Interviewer: How does a nanobody grip a patch of helix and loop where greasy side chains sit among charged and polar ones? That is the problem on D-dopachrome decarboxylase from Pectinidae.

The target sequence: MPFIMCYTNLTKDKLPDEFAKWISELVSEVLTKPMEKITTTVSTDIDMMRMGSSGPTMMVQIHSIGVFDAERNPGYTEKFIKAIHEKLEVPPNRVVLQYLPVDKVMVGNVP

The starting nanobody: EVQLVESGGGLVQAGGSLRLSCVASGITELPDEMAWYRQPPGNERDWVATILLETLFYADSVKGRFTVSRDNAKNTLYLQMNSLEPEDTATYYCWDDLRQIWGQGTLVTVSS

Predicted starting complex, target first:
Amino acid sequence: MPFIMCYTNLTKDKLPDEFAKWISELVSEVLTKPMEKITTTVSTDIDMMRMGSSGPTMMVQIHSIGVFDAERNPGYTEKFIKAIHEKLEVPPNRVVLQYLPVDKVMVGNVP
Amino acid sequence: EVQLVESGGGLVQAGGSLRLSCVASGITELPDEMAWYRQPPGNERDWVATILLETLFYADSVKGRFTVSRDNAKNTLYLQMNSLEPEDTATYYCWDDLRQIWGQGTLVTVSS
């Protein structure tokens, strides 16, 4: 039941077509979660600052059940930063991952 | 008592090379993510390079000239700096991302 929130100061025309699908497929592969359980939002054209700069930036928040810990997260970060940097040409130090563990009882949906 | 101590800085002519070292004490192994930053005189601290697991990331300004590496047996992070330019003049800092700590810095001065 992953929830993906992408925030970027890039304009929508700077993102590839169907970027929400692309990032969902990447998360599905990296976290080993089924695509049909993923919900994704992409927010573009927003005001962002990172490390004192308003240069190109992508922040990705990933909420998921049972996949995040100190031992696994660095491997996820390596894969996400590499893929996103290559896809969008955002500098690697300006791609930011936030991992947010979710308890199943905190998710409301019709399964 | 985890401490990072950089060394290897100094005065070098443009086109020259230096190798910086960052020795970590008070720990048994380096964390998965470590980085080099630099602060030019009178400016803010800039990102230079990161090693995350087996992947190396570089700022555009140093790509092809600088190489980050580590020796886990010595708890040491390295920065090999080649083809140095006057714009590379800065105090260089290593960064331990897990512990959120900086080293004390080592000064590199590149003269023409």

Designer: It has to cover the hydrophobic surface without leaving buried polar groups unpaired. Every structure and outcome here comes from prediction, not measurement. Numbering runs sequentially along each chain, not by an antibody scheme.

At the start, the binder's CDR2 meets the target's Pro74, Thr77, Glu78, Ile81 and Pro92, while Asp32 in CDR1 rests on Pro74. Framework residues Tyr37 and Trp47 reach the target's loops.

Interviewer: What does Asp32Ala/Leu52Phe/Leu53Ile do to those CDRs?

Designer: It ranks far lower than the start. Binder Leu52 originally lies against target Thr77 and Glu78, and Leu53 against Pro74 and Glu78. The variant has no reliable placement, so I cannot describe new contacts or single out one mutation.

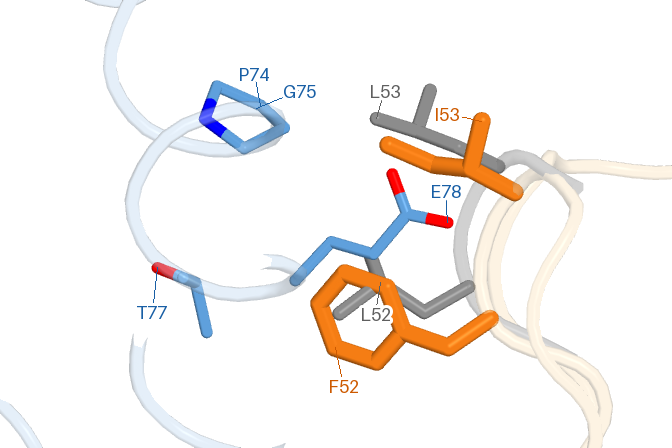
Leu52Phe/Leu53Ile near target Pro74, Thr77 and Glu78, with old side chains gray, new ones orange and target residues blue. These views use one predicted model apiece and draw its polar contacts as dashes; the text counts only contacts that most of the models share.

Interviewer: And Thr28Ser/Glu33Met/Asp97Asn?

Designer: That comes out far ahead in the prediction and becomes the running best. None of the old side chains holds a steady contact. Now the pose shifts: Met33 in CDR1 nestles against target Ile81, Pro92 and Asn93, Asn97 in CDR3 hydrogen-bonds to Asn93, and Ser28 stays uninvolved.

Binder Trp47 trades Asn93 for His85 and Pro91, binder Thr50 gains Pro92, and Asp32 loosens from Pro74. Replacing a charge with a flexible hydrophobic chain plausibly suits Ile81 and Pro92, though the mutations arrive together.

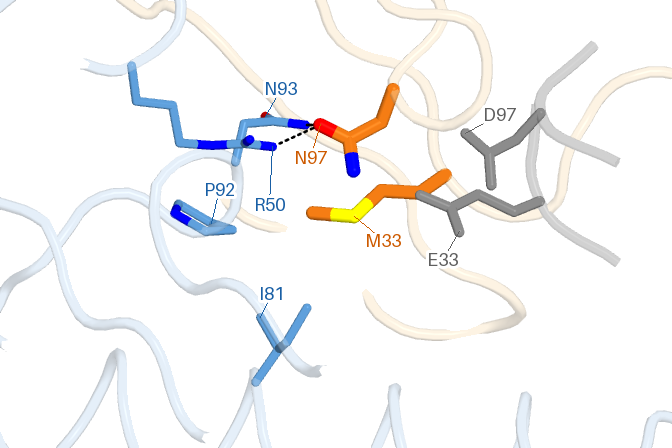
Glu33Met/Asp97Asn with target Arg50, Ile81, Pro92 and Asn93.

Interviewer: With those carried forward, how does Thr55Ser in CDR2 fare?

Designer: It ranks about the same and is not kept. Serine preserves both the backbone and side-chain hydrogen bonds to target Glu78, giving up only the contact with Lys82. Threonine's methyl group seems to contribute little.

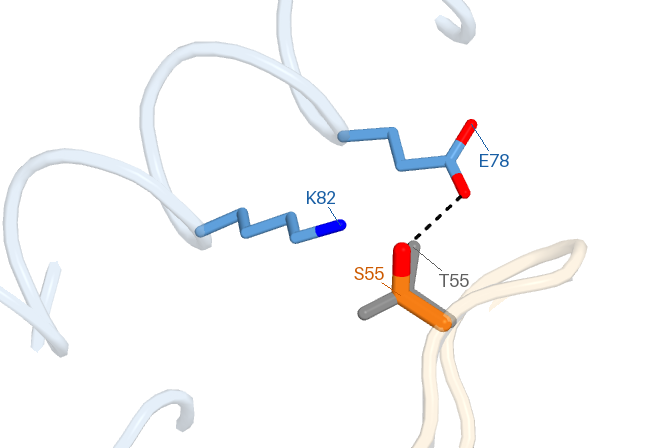
Thr55Ser beside target Glu78 and Lys82.

Interviewer: What about Phe57Ile, further along CDR2?

Designer: It is a large predicted loss. The phenyl ring spans target Ile81, Lys82, His85 and Pro92, whereas isoleucine reaches only His85 and Pro92. Being hydrophobic is apparently not enough, and the ring's breadth probably helps it bridge helix and loop.

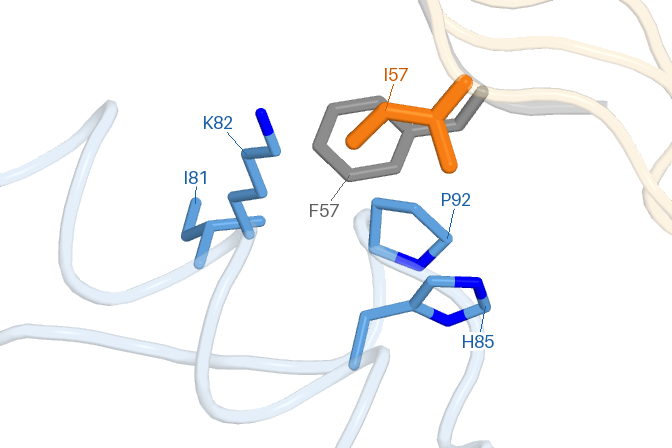
Phe57Ile with target Ile81, Lys82, His85 and Pro92.

Interviewer: And Glu54Asp, in the same CDR?

Designer: The prediction is essentially level, so Glu54 stays. Either residue makes a backbone hydrogen bond with target Glu78, which would explain why shortening the side chain matters little.

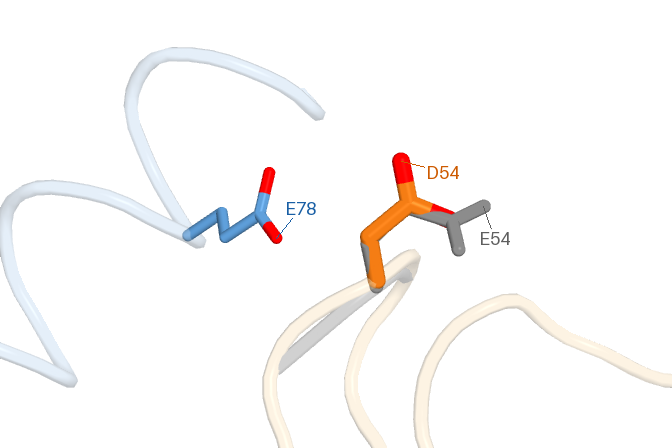
Glu54Asp next to target Glu78.

Interviewer: What happens with Leu52His?

Designer: The variant is far inferior by the score. Leucine fits against target Thr77, Glu78 and Ile81, while histidine leaves no trustworthy pose to inspect. I infer that a flat, polar ring is a poor substitute for an aliphatic chain on this part of the helix.

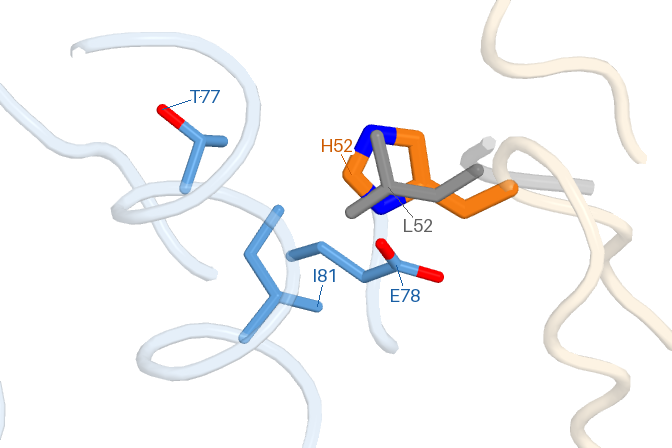
Leu52His with target Thr77, Glu78 and Ile81.

Interviewer: How about Ala35Gln in CDR1?

Designer: It comes out far behind. Alanine only grazes target Asn93, and glutamine finds no lasting contact. The pose moves, and binder Met33 loses Ile81, Pro92 and Asn93, while Asp32 and Trp47 regain their starting contacts with Pro74 and Asn93. There may be no room for a longer side chain when Met33 is seated.

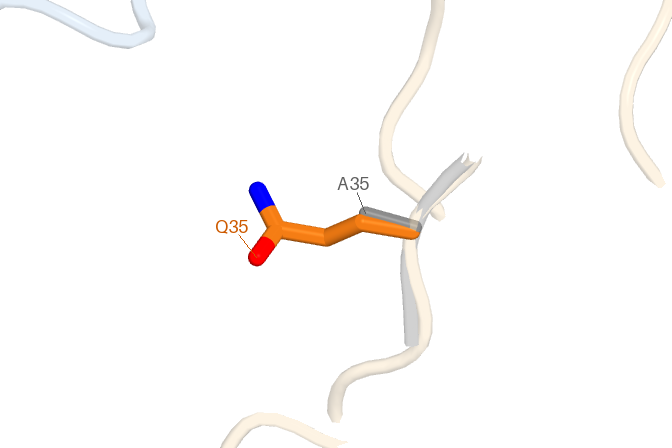
Ala35Gln, with the old binder laid onto the new pose and no target residue close enough to draw.

Interviewer: Where does Asp32Tyr/Thr50Asn/Phe57Val land?

Designer: Far lower than the running best, and in a different pose. Tyr32 reaches target Glu78 and hydrogen-bonds to Lys82, where aspartate merely brushes Pro74. But Asn50 loses threonine's contact with Pro92 and hydrogen bond to Asn93, and Val57 holds none of the ring's partners. New contacts in one place can accompany a poorer interface overall.

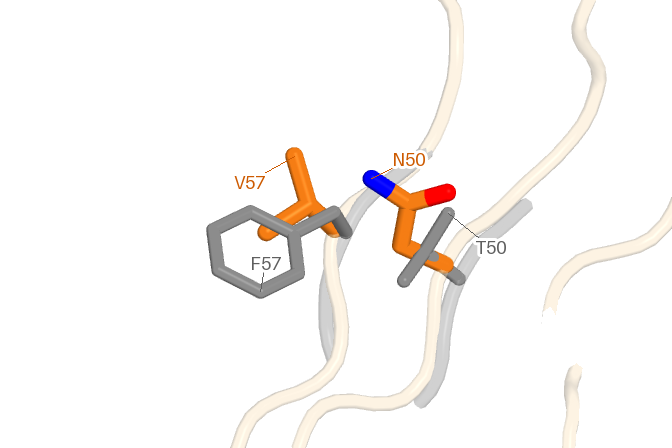
Thr50Asn/Phe57Val, with the old binder laid onto the new pose and no target residue near enough to show.

Interviewer: What does Leu52Val give?

Designer: A large predicted loss. Valine keeps target Glu78 but no longer reaches Thr77 or Ile81. Elsewhere, binder Met33 loses Pro92 and Asn93, Trp47 exchanges His85 for Asn93, and Asp32 returns to Pro74. Leucine's extra length may help seat the neighboring side chains too.

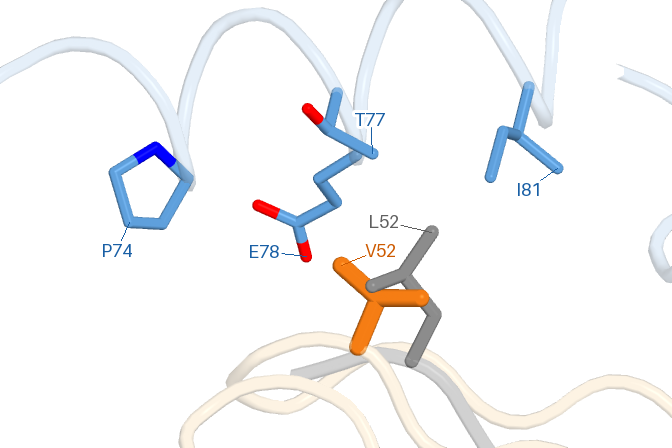
Leu52Val among target Pro74, Thr77, Glu78 and Ile81.

Interviewer: And Thr50Ile/Leu53Phe/Trp95Asp, across CDR2 and CDR3?

Designer: By the score, it is far inferior. Phe53 keeps leucine's partners, target Pro74 and Glu78. Ile50 touches Pro92 and Asn93 but lacks threonine's hydrogen-bonding hydroxyl, and Asp95 gives up tryptophan's contact with target Met51. Binder Tyr37 gains a hydrogen bond to Asn93, yet Met33 loses Ile81 and Pro92, and Trp47 loses His85. Several of these changes could contribute.

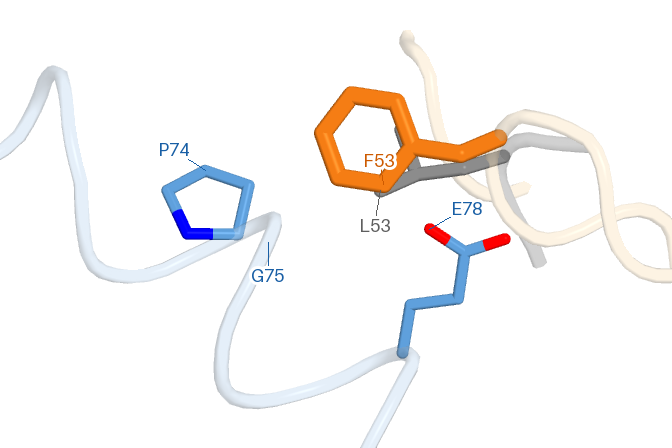
Leu53Phe beside target Pro74, Gly75 and Glu78.

Interviewer: What about Asn97Asp, which restores the starting residue?

Designer: It ranks higher and becomes the running best. Aspartate keeps the hydrogen bond to target Asn93 and adds a salt bridge with target Arg50, which neutral asparagine cannot make. The same aspartate has no steady contact in the starting design, so its value probably depends on the shifted pose. A set of mutations can evidently come out ahead while carrying an unhelpful member.

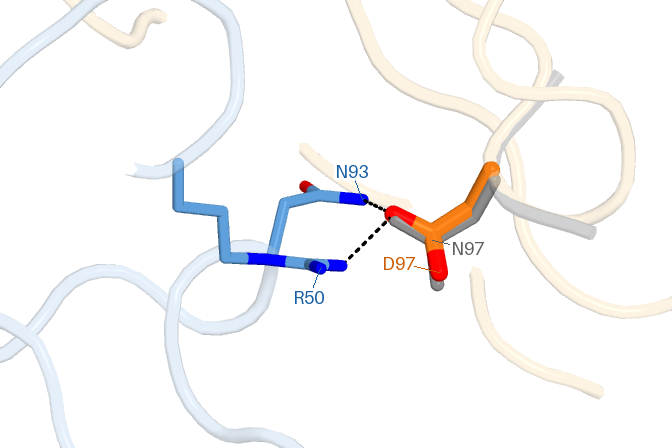
Asn97Asp with target Arg50 and Asn93.

Interviewer: From there, how does Asp32Glu/Thr50Val/Phe57Tyr do?

Designer: It falls far behind in the prediction. Glu32 settles onto target Pro74, and Tyr57 keeps Ile81, His85 and Pro92 while hydrogen-bonding to the Lys82 backbone. However, Val50 loses Pro92 and Asn93, and Met33 loses its partners, although Trp47 picks up Asn93. Valine is shaped like threonine, so the missing hydroxyl is a suspect, but this variant does not isolate it.

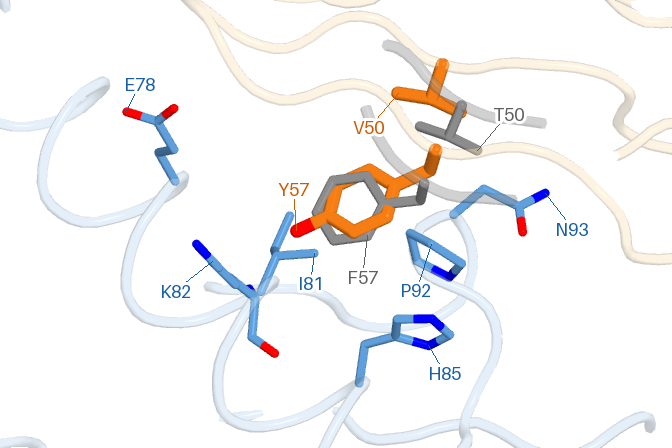
Thr50Val/Phe57Tyr near target Ile81, Lys82, His85, Pro92 and Asn93.

Interviewer: And Leu52Phe/Glu54Ser/Phe57Arg?

Designer: That ranks far lower, with no dependable pose. Binder Leu52 and Phe57 normally share target Ile81. Adding bulk at one and charge at the other could spoil that fit, but there are no new contacts to confirm this or to show what Ser54 does.

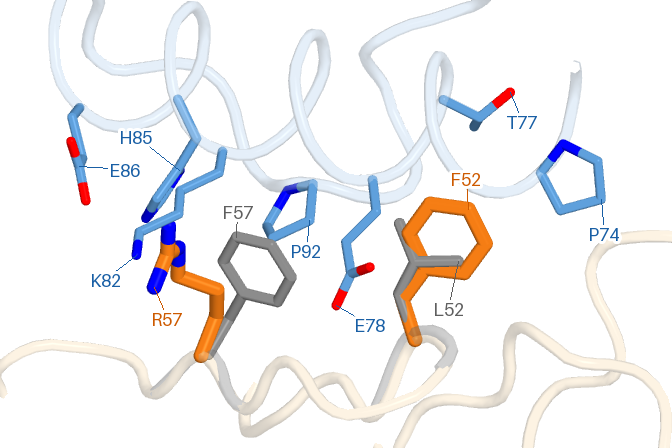
Leu52Phe/Phe57Arg laid onto the earlier design's pose, near target Thr77, Glu78, Lys82, His85 and Pro92.

Interviewer: What comes of Asp32Ser/Leu52Lys/Phe57Tyr?

Designer: The predicted loss is large, and the binder's placement is again uncertain. Lysine would put a charge where leucine covers target Thr77 and Ile81, and nearby Glu78 is no guarantee of a useful salt bridge. That remains a guess, since the other mutations may also matter.

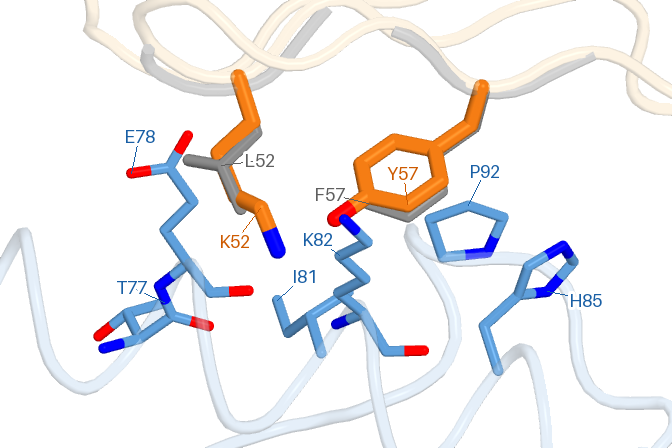
Leu52Lys/Phe57Tyr laid onto the earlier design's pose, near target Thr77, Glu78, Ile81 and His85.

Interviewer: How about Leu52Ile/Leu53Ile/Phe57Ile?

Designer: It is inferior by the score. Ile52 loses target Thr77, Ile53 keeps Pro74 and Glu78, and Ile57 loses Ile81 and Lys82. Binder Glu54 also drops its backbone hydrogen bond, while Trp95 gains Asn93. Thinner coverage of the helix may be the cause, though the contacts do not clearly explain why the loss is milder than with Phe57Ile alone.

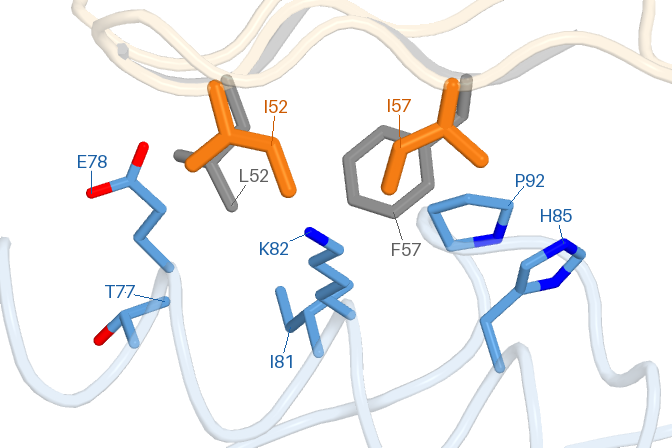
Leu52Ile/Phe57Ile with target Thr77, Glu78, Ile81, Lys82, His85 and Pro92.

Interviewer: And Arg99His in CDR3?

Designer: The ranking is about unchanged, and Arg99 stays. Neither side chain engages the target steadily, which fits a position outside the interface.

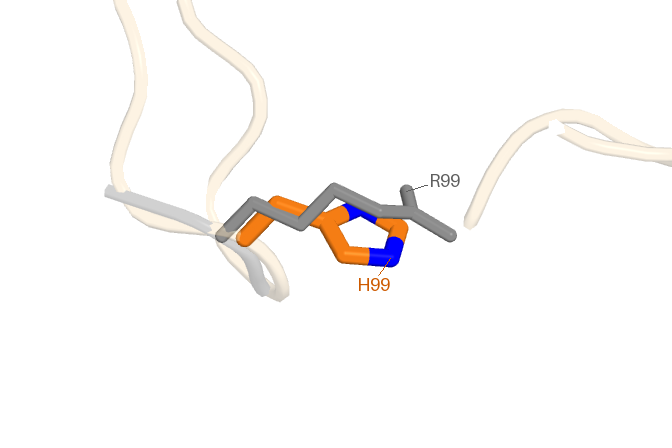
Arg99His, with no target residue close enough to draw.

Interviewer: Which design is best overall?

Designer: The one carrying Thr28Ser/Glu33Met, with Asp97 restored. It is far superior to the start by the score, and its interface is confidently predicted. Met33 is the likelier contributor because it touches the target, although no variant separates it from Ser28.

Its sequence: EVQLVESGGGLVQAGGSLRLSCVASGISELPDMMAWYRQPPGNERDWVATILLETLFYADSVKGRFTVSRDNAKNTLYLQMNSLEPEDTATYYCWDDLRQIWGQGTLVTVSS

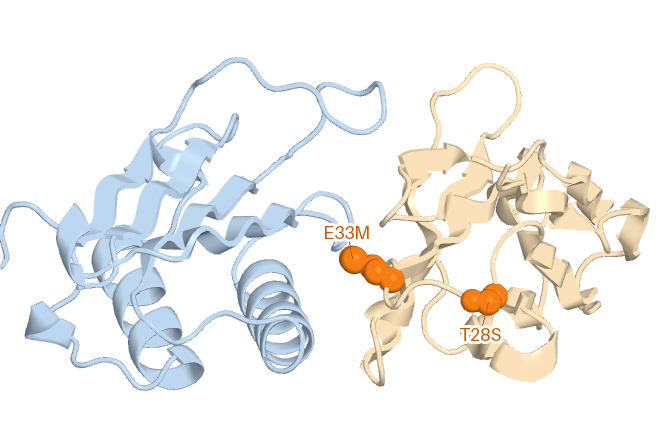
The whole final complex, with the target pale blue, the binder pale orange and side chains that differ from the start as orange spheres.

Interviewer: So what does this target want from a binder?

Designer: The predictions favor a closely fitted hydrophobic center over target Ile81 and Pro92, made of a flexible methionine at binder position 33, leucine at 52 and a phenyl ring at 57. Around it, binder Trp47 covers His85, Pro91 and Pro92, Leu53 covers Pro74, and Tyr37, Trp95 and Trp102 gather on Met51.

They also favor partners for the target's polar groups: binder Thr50 for Asn93, Asp97 for Arg50 and Asn93, and hydrogen bonds from positions 54 and 55 for Glu78. Conservative swaps at 54 and 55 are tolerated, as is histidine at 99.

The clearest things to avoid are a shorter chain or polar ring at 52, a smaller aliphatic chain at 57, and glutamine's bulk at 35. Removing the hydroxyl at 50 also looks unfavorable in the predictions, though that evidence comes only from combined mutations.